# Mutating an antibody Fv against a putative Ekhidna endonuclease

Target, a putative endonuclease from Ekhidna (possibly one domain of it): MYYVYILSNYSKTVFYVGMTDDPGRRMYEHKNKIYPGFTEKYNCDLLLYYEEFEGSDQAAHREHQLKRYRKEWKRNLIDSLNPDWKDLTDRFPFEP

Starting Fv: VH: QVQLQESGPGLVAPSQSLSITCTVSGFSLTTSSVNWVRQPPGKGLEWLGMIWGGGSTRYNSALKSRLSISKDNSKSQVFLKMNSLHTDDTARYYCARSLMRSLSYWGQGTTLTVSS VL: DIVLTQSPASLSASVGETVTITCRASGNVVDLLAWYQQKQGKSPQLLVYYADTLADGVPSRFSGSGSGTQYSLKINSLQPEDFGSYYCQHSYNGLFTFGGGTKLEIK

Structure prediction before any mutation:
Amino acid sequence: MYYVYILSNYSKTVFYVGMTDDPGRRMYEHKNKIYPGFTEKYNCDLLLYYEEFEGSDQAAHREHQLKRYRKEWKRNLIDSLNPDWKDLTDRFPFEP
Amino acid sequence: QVQLQESGPGLVAPSQSLSITCTVSGFSLTTSSVNWVRQPPGKGLEWLGMIWGGGSTRYNSALKSRLSISKDNSKSQVFLKMNSLHTDDTARYYCARSLMRSLSYWGQGTTLTVSS
Amino acid sequence: DIVLTQSPASLSASVGETVTITCRASGNVVDLLAWYQQKQGKSPQLLVYYADTLADGVPSRFSGSGSGTQYSLKINSLQPEDFGSYYCQHSYNGLFTFGGGTKLEIK
Repeated sequence: MYYVYILSNYSKTVFYVGMTDDPGRRMYEHKNKIYPGFTEKYNCDLLLYYEEFEGSDQAAHREHQLKRYRKEWKRNLIDSLNPDWKDLTDRFPFEP
Repeated sequence: QVQLQESGPGLVAPSQSLSITCTVSGFSLTTSSVNWVRQPPGKGLEWLGMIWGGGSTRYNSALKSRLSISKDNSKSQVFLKMNSLHTDDTARYYCARSLMRSLSYWGQGTTLTVSS
Repeated sequence: DIVLTQSPASLSASVGETVTITCRASGNVVDLLAWYQQKQGKSPQLLVYYADTLADGVPSRFSGSGSGTQYSLKINSLQPEDFGSYYCQHSYNGLFTFGGGTKLEIK
């Protein structure tokens, strides 16, 4: 299973699009700033949206599409699944 | 290989309750969402509801008061229950796995007839 | 709730023709639109998701297009196996809604 996801900072003004086969582990890494990079720098650790795929090629194609979306279009996608804009991390439990 | 198979009572009297089981294989119910869809004879498709991998549910608003979806992850089974049946509930009932925000894999369906 | 209106409700065409089926949404569905084929007596099968992406194994003579509130499914060079019913569906707000369907019959 592969996932394409959208993160934001607390104020929901900065968005990050990523892809993973392990959302639970990946969110743990983002929230704990395990790796330096965009999400560590801009505090993007809220999981607001995700899409599920069986194939890595399907997921990679979609990730590239969503990275090109304007900020407003990403907000529209989030609204379509998560109208309350809650952190969805708890849907993917992980124990370090 | 992904498979879904519905099983149900076939014939039920009005005012009684429906219970249909969807048995799945080739994927885990803990990570995948399953949907229920029905089709009255000669008519279109109607989505009934869904259950996510984590156990949350959503229902068709018109039918919400009569529907319940649950699952047993260890048995790879999803259950549809519908109360207060009437003849308009006669249909073929499908379960379907959702991926890519669409219904990617479908069972063959099981027919329910509501008749006295 | 966002309602889908399919047109036409039924369509007759010959093998080798090109047909277009339309799906209009009562509100923006953000390209979260899928198309399904249902042959008589069979389960529906996914053809297109995210408005324009073909599902695995679907012939390239099928194509989806559109955005916002207006979507179309085009079938080029109809084959005998393409006759049946077609449904659009959106997944906006975590709810799934189907269009009324289009029956494609051999002329």

The site spans a target strand (Y49 to F53), nearby loop residues (M1, E54, P83) and helical residues including R62, N76, L77, S80 and L81. VH CDR-H3 meets the strand and reaches across to target S80, while the VL loops cover target F53 and the helices.

Binder residues are marked VH or VL and numbered sequentially along each chain. Each round mutates the parent, meaning the best design so far. All structures and binding effects here are computed, not measured, and may be mistaken.

## Round 1: VH M100A + VL G94W

Introduced into the parent, VH M100A + VL G94W produces a large predicted loss in binding. In the parent, VH M100 rests against target F53 and makes a backbone-to-backbone hydrogen bond with target E52. VL G94 bonds the same way with target S80. The variant has no reliable pose. Alanine could leave F53 uncovered and tryptophan could crowd CDR-L3, but their effects cannot be separated.

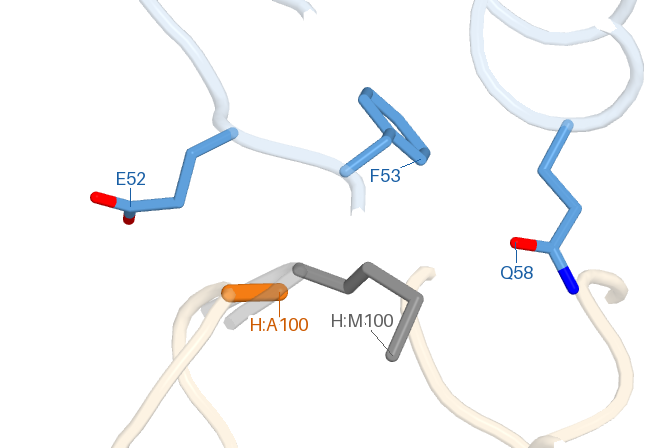
VH M100A with target E52, F53 and Q58, showing the old side chain in gray, the new one in orange and target residues in blue. In every panel, a dashed line is a polar contact in that particular model; the text counts only contacts that most of the models share.

## Round 2: VH R97I + VH L99F

Per the model, binding after VH R97I + VH L99F moves downward relative to the parent. Isoleucine cannot replace the salt bridge from VH R97 to target E54. VH L99 lies against target M1, E52 and E54, whereas phenylalanine keeps only M1. The pose shifts, and despite some new contacts, VH M100 loses its backbone bond to target E52 and VH R101 its hydrogen bond to target Y49. Either mutation could be responsible.

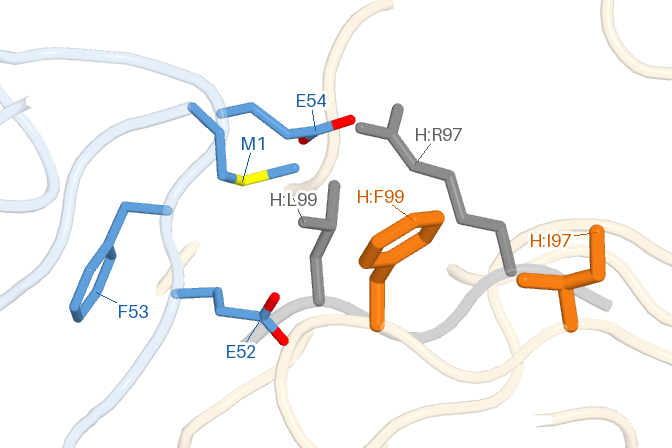
VH R97I + VH L99F with target M1, E52, F53 and E54.

## Round 3: VH M100H

Against the parent, VH M100H is predicted to bind far worse. The model can no longer place the Fv with confidence. Histidine is rigid and polar, and probably cannot settle against the target F53 ring as the flexible, nonpolar methionine does.

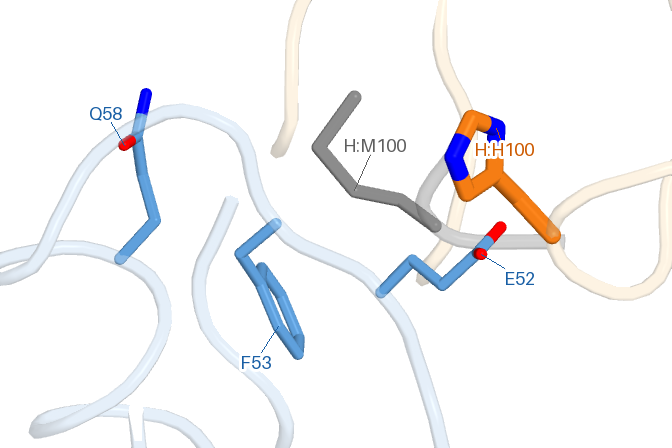
VH M100H with target E52, F53 and Q58.

## Round 4: VH R101S

VH R101S produces a large drop in predicted binding. In the parent, this arginine hydrogen bonds to target Y49 and S80, including the S80 backbone, and lies against target E51, S80 and L81. With serine, no dependable pose emerges. It is likely too short to link the strand and the helix as arginine does.

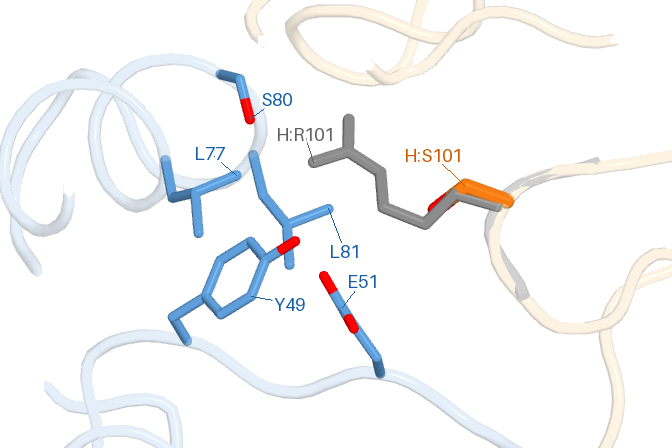
VH R101S, laid onto the parent's pose, with target Y49, E51, L77, S80 and L81.

## Round 5: VH R101S + VL Y50R

Modelled binding after VH R101S + VL Y50R falls far below the parent's. The Fv adopts a shifted pose in which VH S101 hydrogen bonds only to target S80. VL R50 replaces tyrosine's hydrogen bond to target E51 with a salt bridge and bonds to the target E52 backbone, but gives up the contact with target R62. VH R97 also loses target E54. The new charge pair apparently cannot make up for the missing VH arginine.

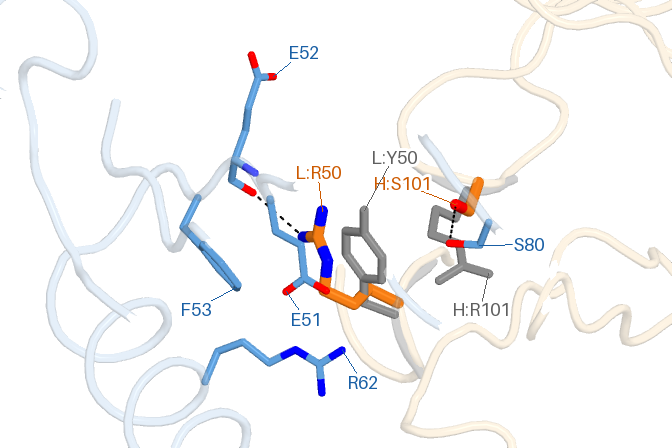
VH R101S + VL Y50R with target E51, E52, F53, R62 and S80, the parent laid onto the new pose.

## Round 6: VL N93Q

Compared with the parent, VL N93Q comes out worse in the prediction. Both asparagine and the longer glutamine make a backbone-to-backbone hydrogen bond with target S80, so the contacts do not explain the loss.

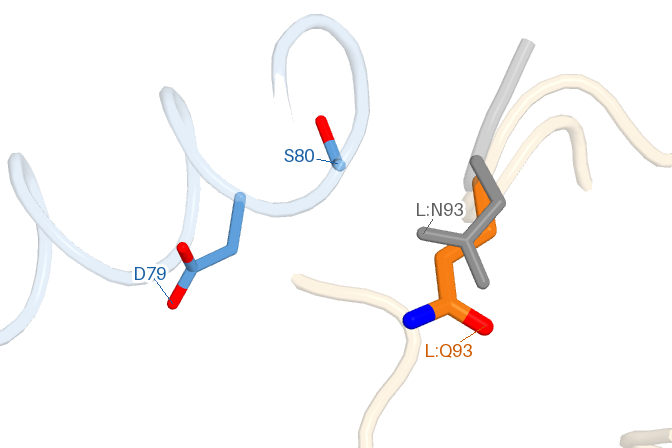
VL N93Q with target D79 and S80.

## Round 7: VL L32G

Introduced into the parent, VL L32G causes a large predicted loss. VL L32, in CDR-L1, makes a hydrophobic contact with target L77, and without its side chain the pose becomes uncertain. Glycine probably leaves a gap against the helix and may also loosen the loop.

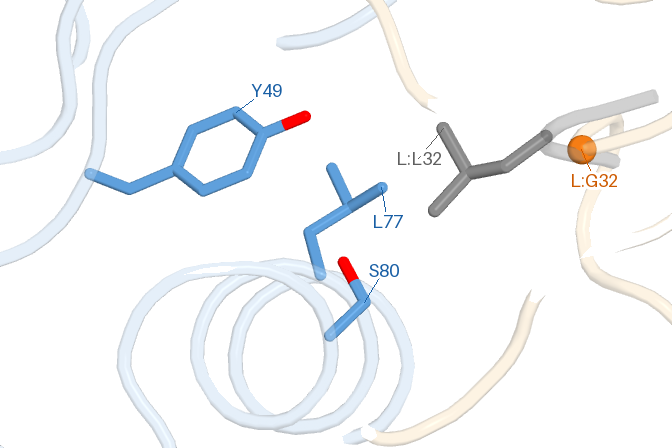
VL L32G with target Y49, L77 and S80.

## Round 8: VL L32V

Per the model, VL L32V moves binding sharply downward. Valine is hydrophobic but a carbon shorter than leucine, and only grazes target L77 and R62. New hydrogen bonds form to target Y69 and Q65, while those from VL Y50 to target E51 and VL G94 to target S80 disappear. The position appears to need reach as well as nonpolar character.

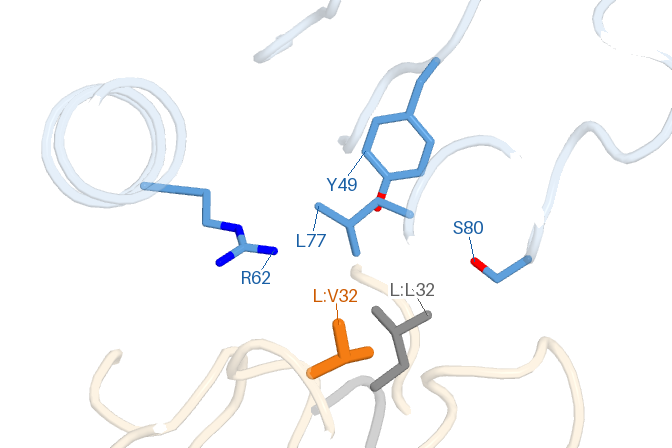
VL L32V with target Y49, R62, L77 and S80.

## Round 9: VL S91N

Against the parent, VL S91N is predicted to bind better. Serine and asparagine both only brush target S80, so direct contacts do not account for the gain. The amide might help support CDR-L3, though that is conjecture. VL S91N is carried forward into the new parent.

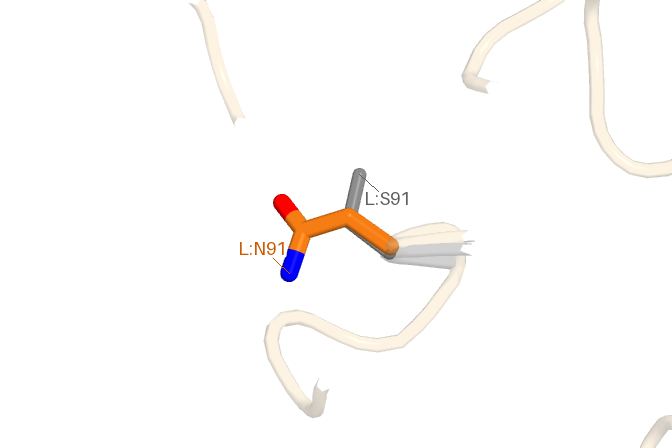
Close-up of VL S91N, with no target residue near enough to be drawn.

## Round 10: VL Y50F

VL Y50F produces a gain in predicted binding. Removing the hydroxyl ends the hydrogen bond to target E51, but the ring still sits against target E51, F53 and R62. The ring therefore seems to be the useful part, and the hydroxyl's bond may not repay the cost of shedding its water. VL Y50F joins VL S91N in the parent.

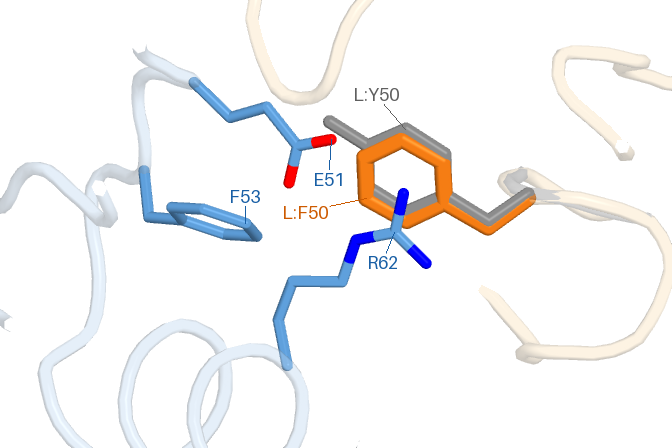
VL Y50F with target E51, F53 and R62.

## Round 11: VL D31L

Modelled binding after VL D31L moves neither up nor down to any clear degree. The aspartate just skims target W73, and the leucine just skims target Y69. Neither is closely engaged, which may be why exchanging a charge for a nonpolar group matters so little. The parent keeps VL D31.

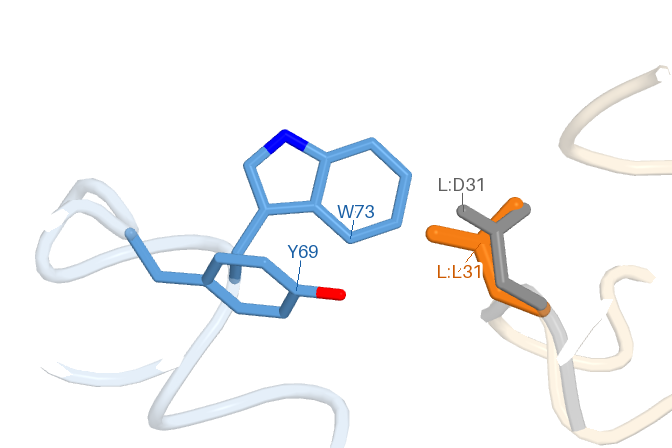
VL D31L with target Y69 and W73.

## Round 12: VL N93K

Compared with the parent, VL N93K is predicted to be worse. The backbone bond to target S80 survives, but lysine forms no salt bridge with nearby target D79. Elsewhere, VH L99 gains contact with target E54 and VH R101 stops resting against target Y49. Together with glutamine's result, this suggests that longer side chains suit the position poorly, although the contacts do not show why.

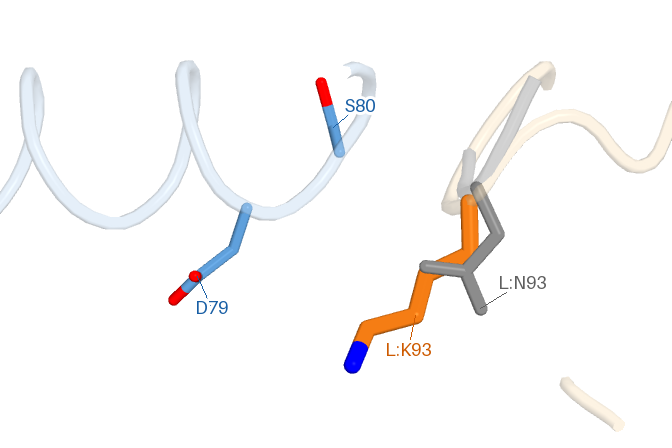
VL N93K with target D79 and S80.

## Round 13: VL L32G

Introduced into a parent that now carries VL S91N + VL Y50F, VL L32G again produces a large predicted loss. Contact with target L77 vanishes, and both VH R101 and VL G94 lose their bonds to the target S80 backbone. VL D31 gains a salt bridge with target R62, but VH R101 also comes near that positive charge. The leucine seems to help hold the surrounding interface in place.

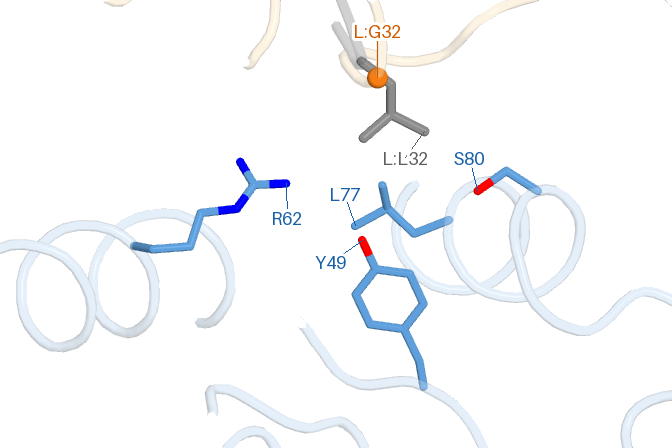
VL L32G with target Y49, R62, L77 and S80.

## Round 14: VH R58A + VL L32I

Per the model, binding after VH R58A + VL L32I moves upward. Isoleucine matches leucine in size and keeps the contact with target L77. VL Y92 and VL N93 now lie against target P83, while VL G94 loses its backbone bond to target S80.

VH R58 sits near the like-charged target R91 in the starting design, so alanine might relieve some repulsion. However, neither the parent's arginine nor the alanine contacts the target consistently. The gain cannot be assigned to either mutation, and both are carried forward.

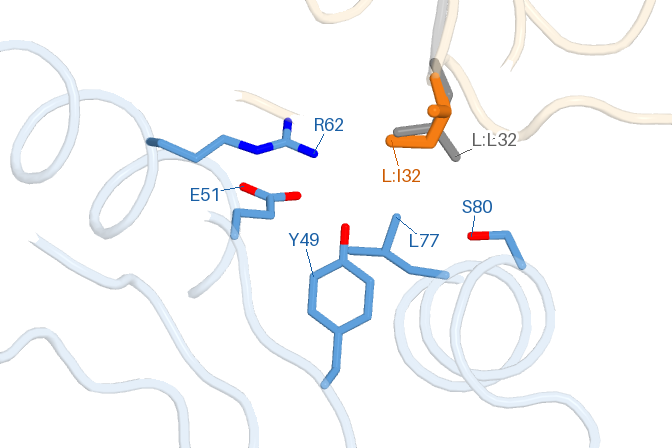
VL L32I with target Y49, E51, R62, L77 and S80.

## Round 15: VH S32P

Against the parent, VH S32P comes out worse in the prediction. Serine hardly reaches target M1, whereas proline sits against it. The added contact does not explain a loss, but proline restricts the backbone and removes its NH, which could distort CDR-H1.

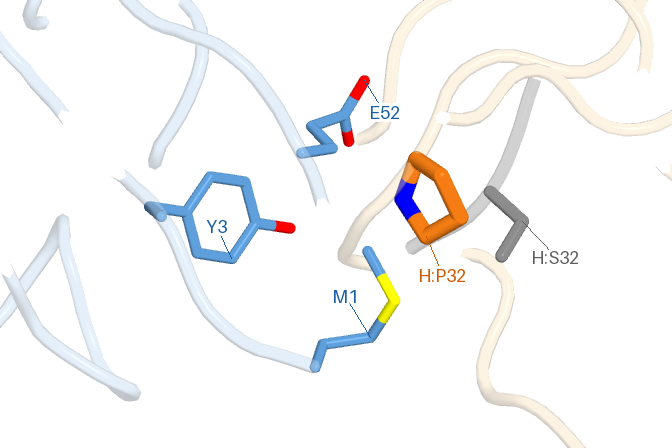
VH S32P with target M1, Y3 and E52.

## Round 16: VL Y49G

VL Y49G produces a large loss in predicted binding. This framework tyrosine makes only glancing contact with target F53 and Q58, and glycine makes no lasting contact. VH R101 also stops lying against target S80. So large an effect from a marginal contact suggests that the ring supports the neighbouring binding loops.

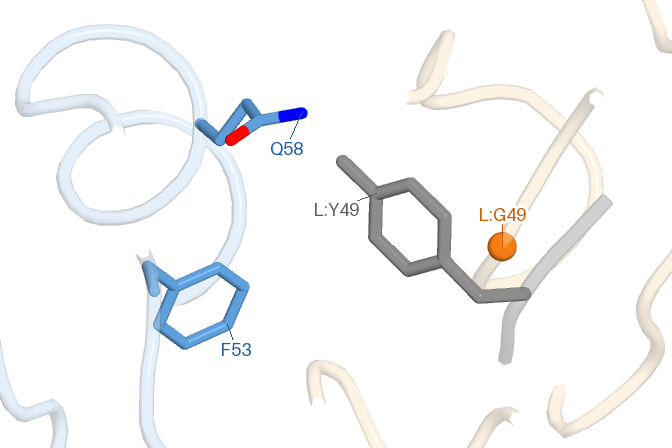
VL Y49G with target F53 and Q58.

## Round 17: VL D31M

Modelled binding after VL D31M stays about level with the parent's. Aspartate and methionine each only brush target Y69. As with leucine, a nonpolar side chain seems to find little to engage at this edge of the site. VL D31 stays.

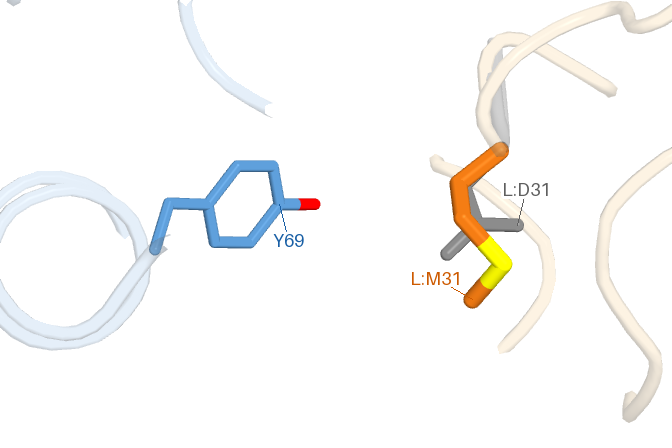
VL D31M with target Y69.

## Round 18: VH M100L

Compared with the parent, VH M100L is predicted to bind worse. Leucine keeps both the backbone bond to target E52 and the contact with target F53. Some contacts appear elsewhere, including one from VH T31 to target Y3, but VH R101 no longer rests against target S80. Branched leucine may fit less well than methionine and nudge the adjacent arginine. The parent is retained.

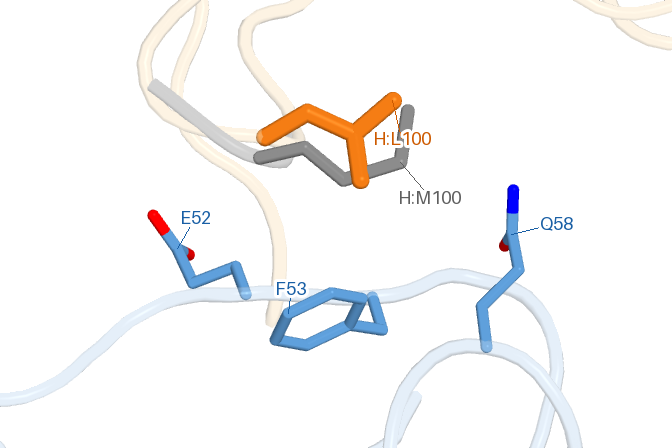
VH M100L with target E52, F53 and Q58.

## The resulting design

The best design is the one from round 14, carrying VH R58A + VL L32I + VL Y50F + VL S91N. It is predicted to bind far better than the starting Fv, and its modelled interface is confident.

Final Fv: VH: QVQLQESGPGLVAPSQSLSITCTVSGFSLTTSSVNWVRQPPGKGLEWLGMIWGGGSTAYNSALKSRLSISKDNSKSQVFLKMNSLHTDDTARYYCARSLMRSLSYWGQGTTLTVSS VL: DIVLTQSPASLSASVGETVTITCRASGNVVDILAWYQQKQGKSPQLLVYFADTLADGVPSRFSGSGSGTQYSLKINSLQPEDFGSYYCQHNYNGLFTFGGGTKLEIK

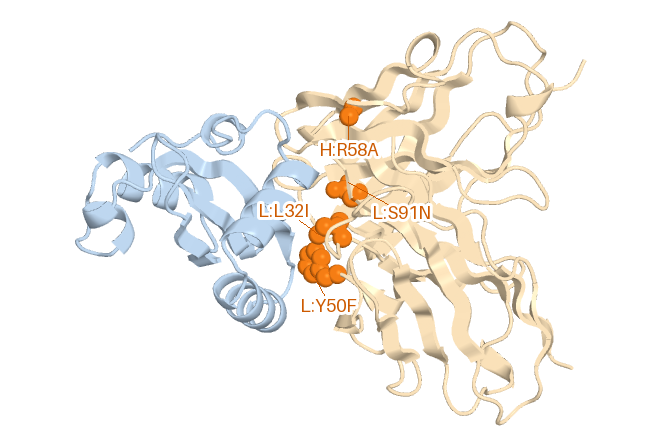
The whole final complex, with the target in pale blue, the Fv in pale orange and side chains that differ from the start as orange spheres.

## What this target wants from a binder

The predictions favor keeping CDR-H3 intact. VH R101 supplies a long hydrogen-bond donor reaching target Y49 and S80, and VH M100 supplies a flexible nonpolar side chain on target F53 with its backbone paired to target E52. VH R97 and VH Y105 give target E54 a salt bridge and a hydrogen bond, and VH L99 covers target M1, although none of these three is tested alone.

On VL, the predictions favor leucine or isoleucine at position 32 against target L77, phenylalanine at 50 against target E51, F53 and R62, and the framework tyrosine at 49. Asparagine is preferred at VL 91, for unclear reasons, and at VL 93, whose backbone bonds to target S80. VL 31 tolerates aspartate, leucine or methionine.

They disfavor shrinking VH R101, VL L32 or VL Y49, replacing VH M100 with histidine or leucine, lengthening VL N93 and placing proline at VH 32. New salt bridges and peripheral contacts do not rescue predicted binding when these central residues are disturbed.